# Exploring the interface of a minibinder for a Pseudomonas Fis family regulator

A tryptophan on a β-strand is the landmark of this site on the target, a Fis family transcriptional regulator from Pseudomonas. An 88-residue minibinder lays its first helix along that strand and a neighboring target helix, while its second and fourth helices reach the flanks.

Target sequence: MPPGKRELARIERRLMTTLTEACETAKGEIEGFTWLTHAADLNALAETLNVIWVFETQADRKRALVNAKARIFELTALALNEANIDLIPSNLNVRFDSEEECQRTHGGDWNTRLTQSRVSKGG

Starting binder: MSLRDFVSHLRWIASYGPQNPELALETAEEARERYERFMREEGEDSEASRLIAEIFDLLIKILREGPDASEEDHARLRELFERARRAV

This is the structural model for those sequences.
């Protein structure tokens, strides 16, 4: 049985809370990390949920991919589990991005950058 | 919680507003109440604190207007975020 609209709204509200806690924890631990966000089609949450971790610079992003990737996946998975999102670990979609790259390619327009990323495979 | 943390949280709220404007608006209003309490109890007036207050007001206006929100307001919000990022 797929969850109804009321249950999906509850899940998304809880996810906001649990990802906020993950964000605050990570800002104390991971150099250059600044904010995170999520994107999902709630009708296909398990298949489409992306959590995007945003860093100040590309250098910060690259360093995190080398030094903090496992911790970031752990924090993301904990937040999703706390929000009652039951994902197979291999389906956890975590992306790393930066303010620097958004500025270079989209002039700092995160809404456009995030929308293009969600809809376009090439973009 | 710090002024940087409020900017981070505002970025997130603004980024998912198109997907769920009702939840984004609720979250923004709750965060503004927390920000106002923070400023009364701990905060010092600064360029960053004034920018954050301005961002709350404009973001909430945009979320309430939904599709009717002007491109000028969206561009202004992006400018405010960039200034706030540099100020904190």
């Amino acid at each position: 049985m797929p969850p109804g609209k009321r249950e999906l709204a509850r899940i998304e509200r809880r996810l906001m809370t649990t990802l906020t806690e993950a964000c605050e924890t990570a800002k104390g631990e991971i150099e250059g990390f600044t904010w995170l966000t999520h994107a999902a089609d709630l009708n296909a949450l398990a298949e489409t949920l992306n959590v995007i971790w945003v860093f100040e610079t590309q250098a910060d992003r690259k360093r995190a991919l080398v030094n903090a990737k496992a911790r970031i996946f752990e924090l993301t998975a904990l937040a999703l589990n706390e929000a009652n999102i039951d994902l197979i670990p291999s389906n956890l979609n975590v992306r790393f991005d930066s303010e620097e790259e958004c500025q270079r390619t989209h002039g700092g327009d995160w809404n456009t950058r995030l929308t293009q990323s969600r809809v376009s495979k090439g973009g | 919680m710090s002024l940087r943390d409020f900017v981070s949280h505002l970025r997130w709220i603004a980024s998912y507003g198109p997907q769920n404007p009702e939840l984004a608006l609720e979250t923004a209003e709750e965060a503004r109440e927390r920000y106002e309490r923070f400023m009364r109890e701990e905060g010092e007036d600064s360029e960053a604190s004034r920018l954050i207050a301005e961002i709350f007001d404009l973001l909430i206006k945009i979320l309430r207007e939904g599709p009717d929100a002007s491109e000028e307001d969206h561009a202004r919000l992006r400018e405010l975020f960039e200034r706030a990022r540099r100020a904190v």

All structures and effects here are computed predictions that have not been checked by measurement. Each mutant is built from and compared with the parent sequence, meaning the best design so far. Replacements are always in the binder.

## R to Y at position 78

The sequence containing this replacement is predicted to bind the target more loosely. In helix 4, R78 forms a salt bridge with target D109. Tyrosine instead lies against target G107 and G108 and hydrogen bonds to the G107 backbone, apparently a poor trade for the charge pair.

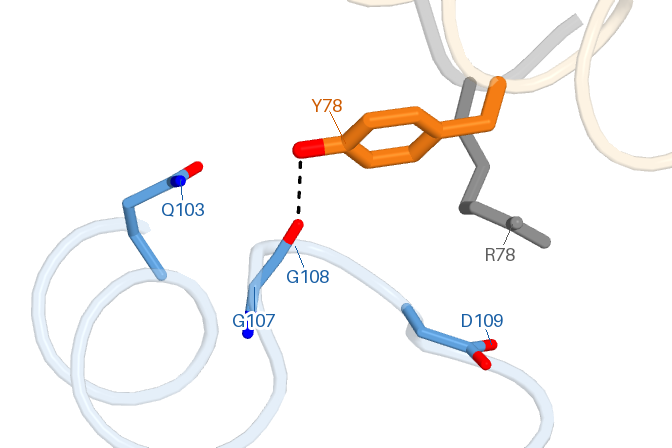
R to Y at position 78 near target G107, G108 and D109, with the old side chain gray, the new one orange and target residues blue. Throughout, dashed lines are the polar contacts of just the one model drawn; the text counts only contacts that most of the models share.

## H to D at position 9 and Y to R at position 16

Per the model, this pair probably boosts affinity by a large margin. Position 9 only grazes target T20 either way. R16 keeps tyrosine's packing against target M16 and H38, adding a salt bridge to E12 and hydrogen bonds to the H38 side chain and backbone, although binder Q19 loses its contacts. The new bonds look helpful, but neither helix 1 replacement is tested alone. Both enter the parent sequence.

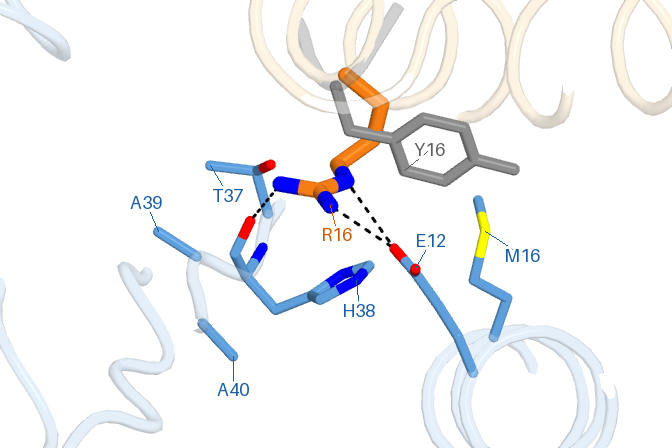
Y to R at position 16, with target E12, M16 and H38.

## S to W at position 8 and P to N at position 18

With these introduced, the computed affinity falls. S8 hydrogen bonds to target K27 and the T34 backbone, whereas tryptophan only rests against T34, W35 and E99. N18 gives up most of proline's contact with target N111. Either loss could be responsible.

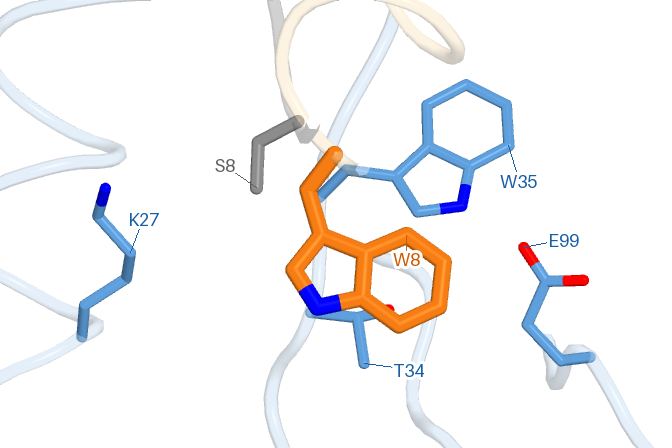
S to W at position 8, with target K27, T34, W35 and E99.

## W to G at position 12

The glycine mutant shows improved predicted binding and becomes the parent sequence. That is surprising, because W12, in helix 1, touches target M16, L19, T20, L36, T37 and H38, and glycine hardly reaches anything. Meanwhile, binder S15 gains contact with target T37, and binder Q19 recovers target A39 and A40. Perhaps the bulky indole keeps the helix from settling.

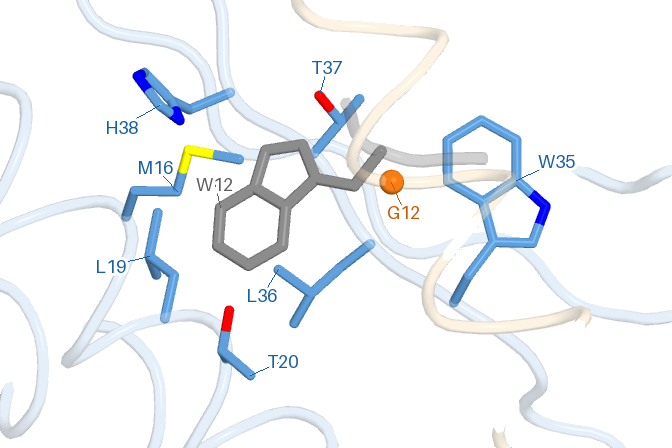
W to G at position 12, with target M16, L19, T20 and W35 through H38.

## R to M at position 11 and L to K at position 23

These replacements leave the binder's modelled hold far looser. In the parent sequence, R11 lies against target W35 and W110 and pairs with E99, while L23, in helix 2, covers target E12, R13 and M16. The mutant cannot be placed reliably, so its contacts are unknown. Losing a salt bridge and bringing a positive charge near target R13 are both plausible causes.

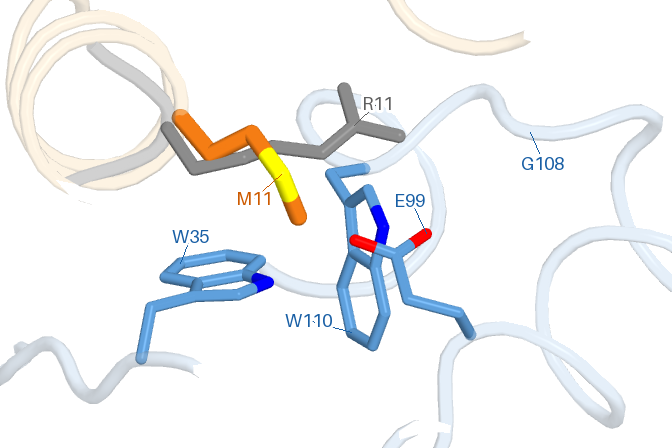
R to M at position 11, overlaid on the parent's pose beside target W35, E99 and W110.

## S to R at position 8

With arginine here, the expected affinity falls sharply. The hydrogen bond to the target T34 backbone survives and packing expands, but serine's hydrogen bond to target K27 gives way to two positive charges close together. Taken with the tryptophan mutant, this suggests that position 8 suits a small partner for that lysine.

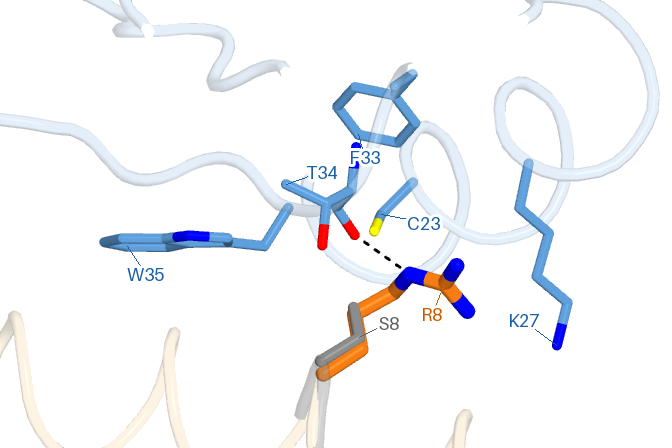
S to R at position 8, with target C23, K27, T34 and W35.

## I to Y at position 13

The sequence containing Y13 is predicted to bind much more loosely. Both side chains merely brush target M16, but binder R16 loses its bonds to target E12 and the H38 backbone. The damage seems indirect, possibly because the larger ring disturbs its neighbors.

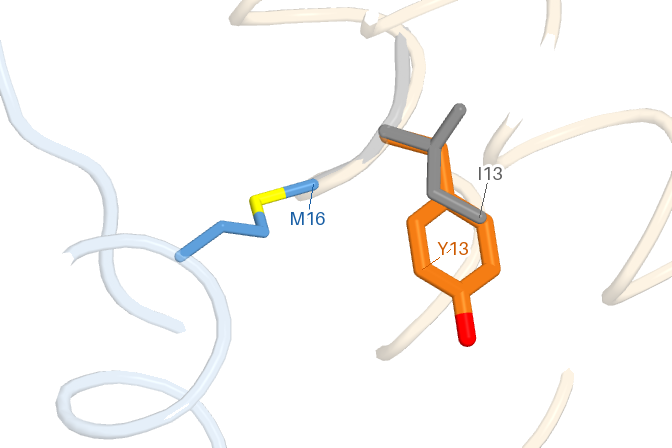
I to Y at position 13, beside target M16.

## G to Y at position 12 and H to F at position 74

According to the model, this pair probably raises affinity. Y12 fills the space between target M16, L19, L36, T37 and H38 and hydrogen bonds to H38, recovering most of tryptophan's contacts with a smaller ring. Position 74, in helix 4, scarcely meets target N111 before or after. The contacts point toward tyrosine, though F74 may contribute, and both are carried forward.

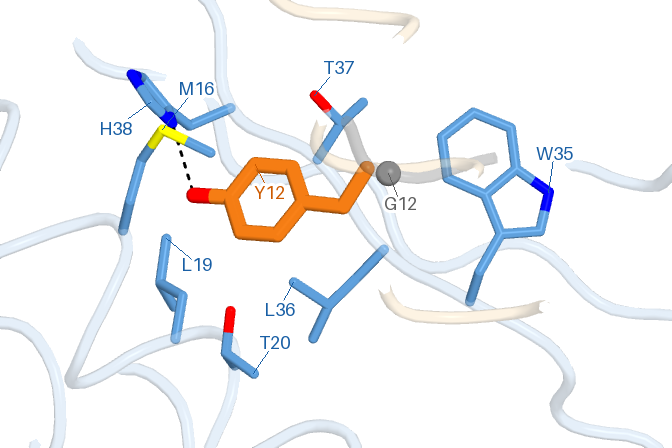
G to Y at position 12, with target M16, L19, L36, T37 and H38.

## Y to R at position 12 and R to H at position 78

Once these are introduced, predicted affinity drops steeply. R12 hydrogen bonds to target T20 and the M16 backbone but abandons L19, T37 and H38. H78 exchanges the salt bridge with target D109 for backbone hydrogen bonds to G107 and G108. Both changes may hurt.

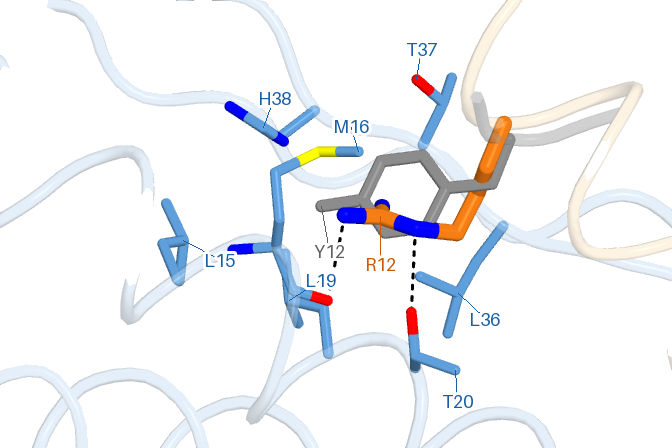
Y to R at position 12, with target M16, T20, L36 and H38.

## S to T at position 15 and R to M at position 85

This mutant shows essentially unchanged binding in the model, so the parent sequence stays. T15 preserves serine's hydrogen bond to target T37 and contact with W35, and adds packing against T37 and L114. M85, in helix 4, loses a salt bridge to target E56 and settles against T34 and E99. The replacements could each be neutral, or they could cancel.

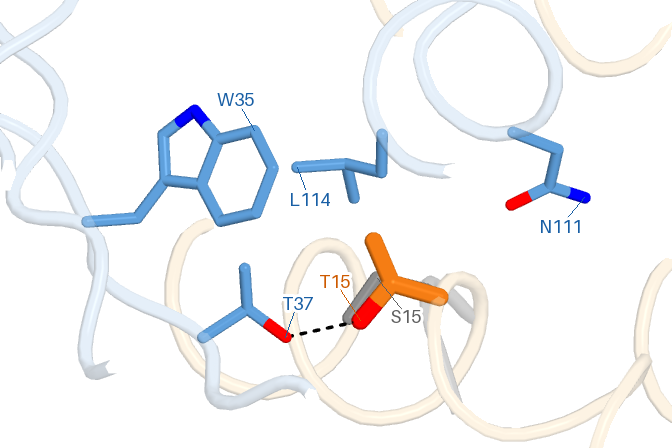
S to T at position 15, with target W35, T37 and L114.

## I to V at position 13

Valine leaves the predicted hold about as it was and is not kept. Like isoleucine, it only skims target M16. Elsewhere, binder R11 trades its salt bridge with target E99 for contact with W110. A compact, branched side chain seems to fit position 13 better than tyrosine does.

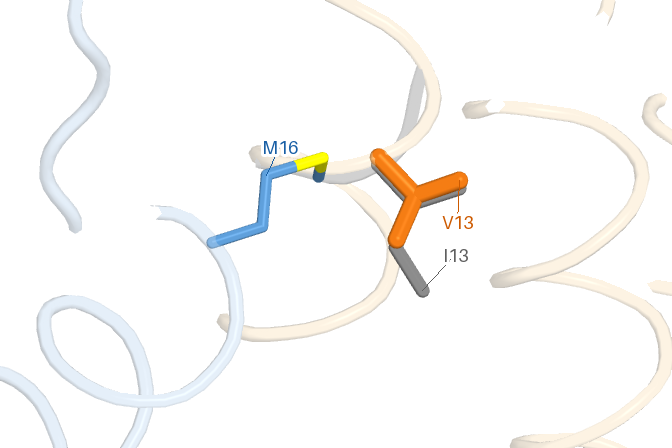
I to V at position 13, beside target M16.

## A to R at position 14 and L to R at position 23

With two new arginines, computed affinity falls a long way, and no dependable binding arrangement emerges. In the parent sequence, A14 hardly reaches target N111, while L23 sits against target E12, R13 and M16. A positive charge at position 23 is again suspect, but both mutants carrying one have a second replacement.

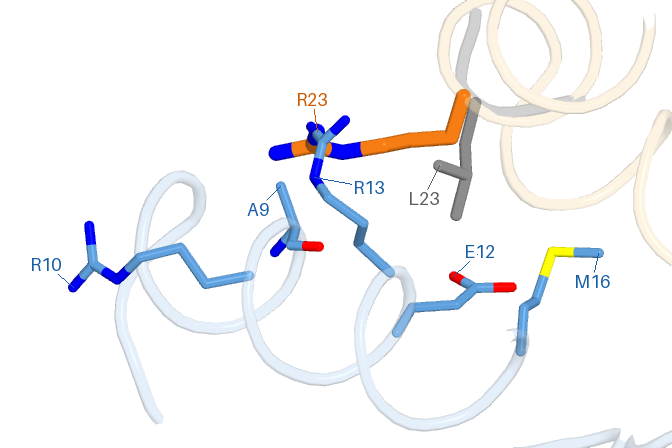
L to R at position 23, overlaid on the parent's pose beside target E12, R13 and M16.

## R to T at position 16

The sequence containing T16 is expected to bind about as tightly, and R16 stays. Threonine retains contact with target M16 but loses the E12 salt bridge and the bonds to H38. The contacts do not explain this tolerance. The earlier large gain may therefore owe more to removing Y16, or to the replacement at position 9, than to arginine's bonds.

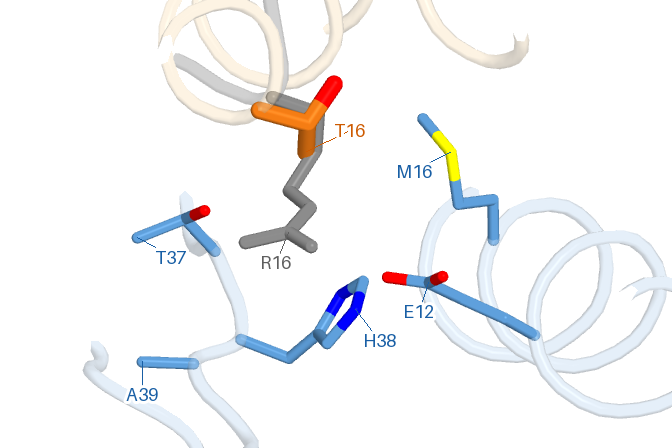
R to T at position 16, with target E12, M16 and H38.

## R to M at position 4

Per the model, methionine probably does not alter affinity, and it is not adopted. It keeps arginine's packing against target K27 without the like charge, while binder R11 again swaps target E99 for W110. Relieving that repulsion early in helix 1 brings no evident net benefit.

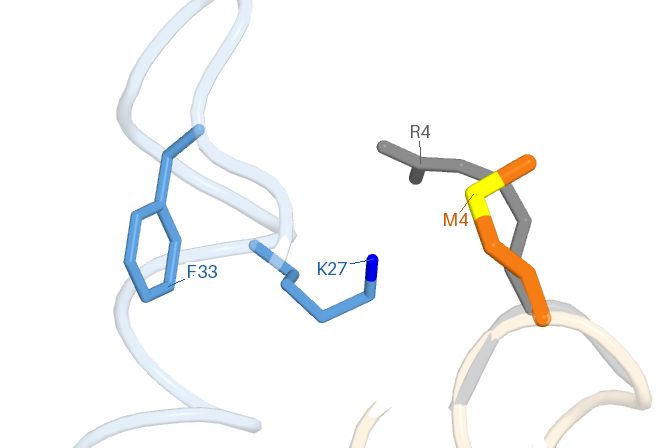
R to M at position 4, with target K27 and F33.

## Y to M at position 12 and Q to V at position 19

With this pair introduced, modelled affinity declines. M12 reaches target M16, L19, T20 and L36 but loses T37 and H38, including the hydrogen bond. Binder Q19 is only marginally in touch with target A40 and L42, and valine makes no lasting contact. Position 12 is the likelier cause, though it is not isolated here.

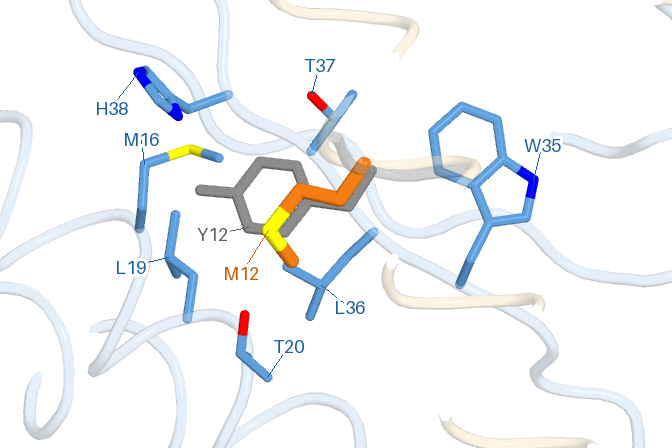
Y to M at position 12, with target M16, L19, T20, L36 and H38.

## R to K at position 11 and R to H at position 16

The double mutant shows about the same predicted binding, and the parent sequence is retained. K11 reproduces arginine's contact with target W35 and salt bridge to E99. H16 lacks the bridge to target E12 but still lies against M16 and H38, hydrogen bonding to T37 and H38. Much of the chemistry is conserved, which may explain the tie.

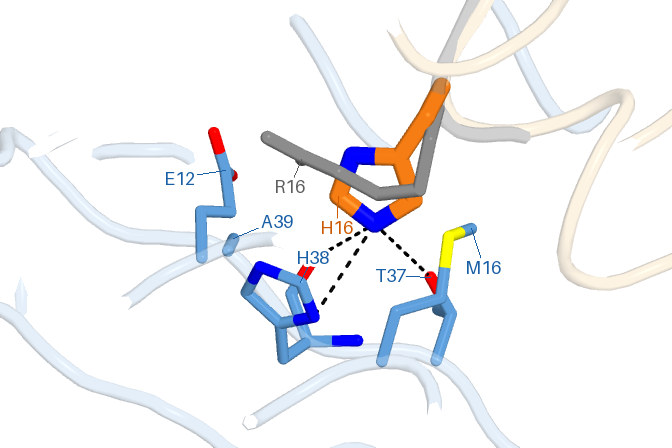
R to H at position 16, with target E12, M16, T37 and H38.

## Y to Q at position 12

Glutamine leaves the binder's computed hold looser. Of tyrosine's packing partners it keeps only target M16, and it hydrogen bonds to T20 instead of H38. Binder R16 also loses a hydrogen bond to target H38. This single replacement supports the idea that tyrosine helps by spanning the target's helix and strand.

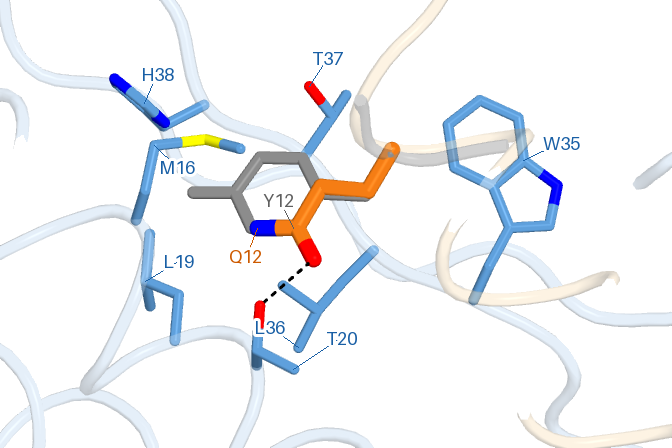
Y to Q at position 12, with target M16, T20 and H38.

## What this target wants from a binder

The best design carries H to D at position 9, W to Y at position 12 (by way of glycine), Y to R at position 16 and H to F at position 74. It is predicted to bind far better than the starting binder, with a confidently modelled interface.

Final binder: MSLRDFVSDLRYIASRGPQNPELALETAEEARERYERFMREEGEDSEASRLIAEIFDLLIKILREGPDASEEDFARLRELFERARRAV

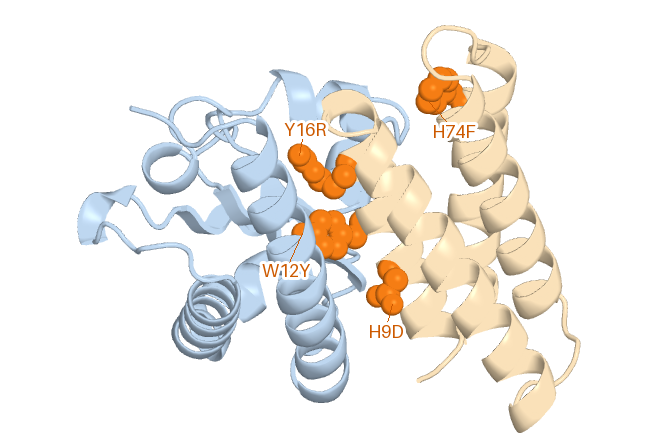
The final complex, with the target pale blue, the binder pale orange and side chains that differ from the start as orange spheres.

The predictions favor an interface carried by helix 1. At position 12 they prefer tyrosine, reaching from target M16 and L19 across to H38. Size alone is a poor guide there, since glycine outperforms tryptophan. They also favor a small hydrogen bonding residue at position 8, facing target K27 and T34. The better designs keep a long positive side chain at position 11 for target W35 and E99, and a hydroxyl at position 15 for target T37. Position 16 is more permissive, accepting arginine, threonine or histidine against target M16.

On the flanks, the predictions favor keeping binder R78 paired with target D109 and, less certainly, leucine at position 23. They argue against bulky or positive residues at position 8, tyrosine at position 13, flexible side chains that lose target H38 at position 12, and probably a positive charge beside target R13.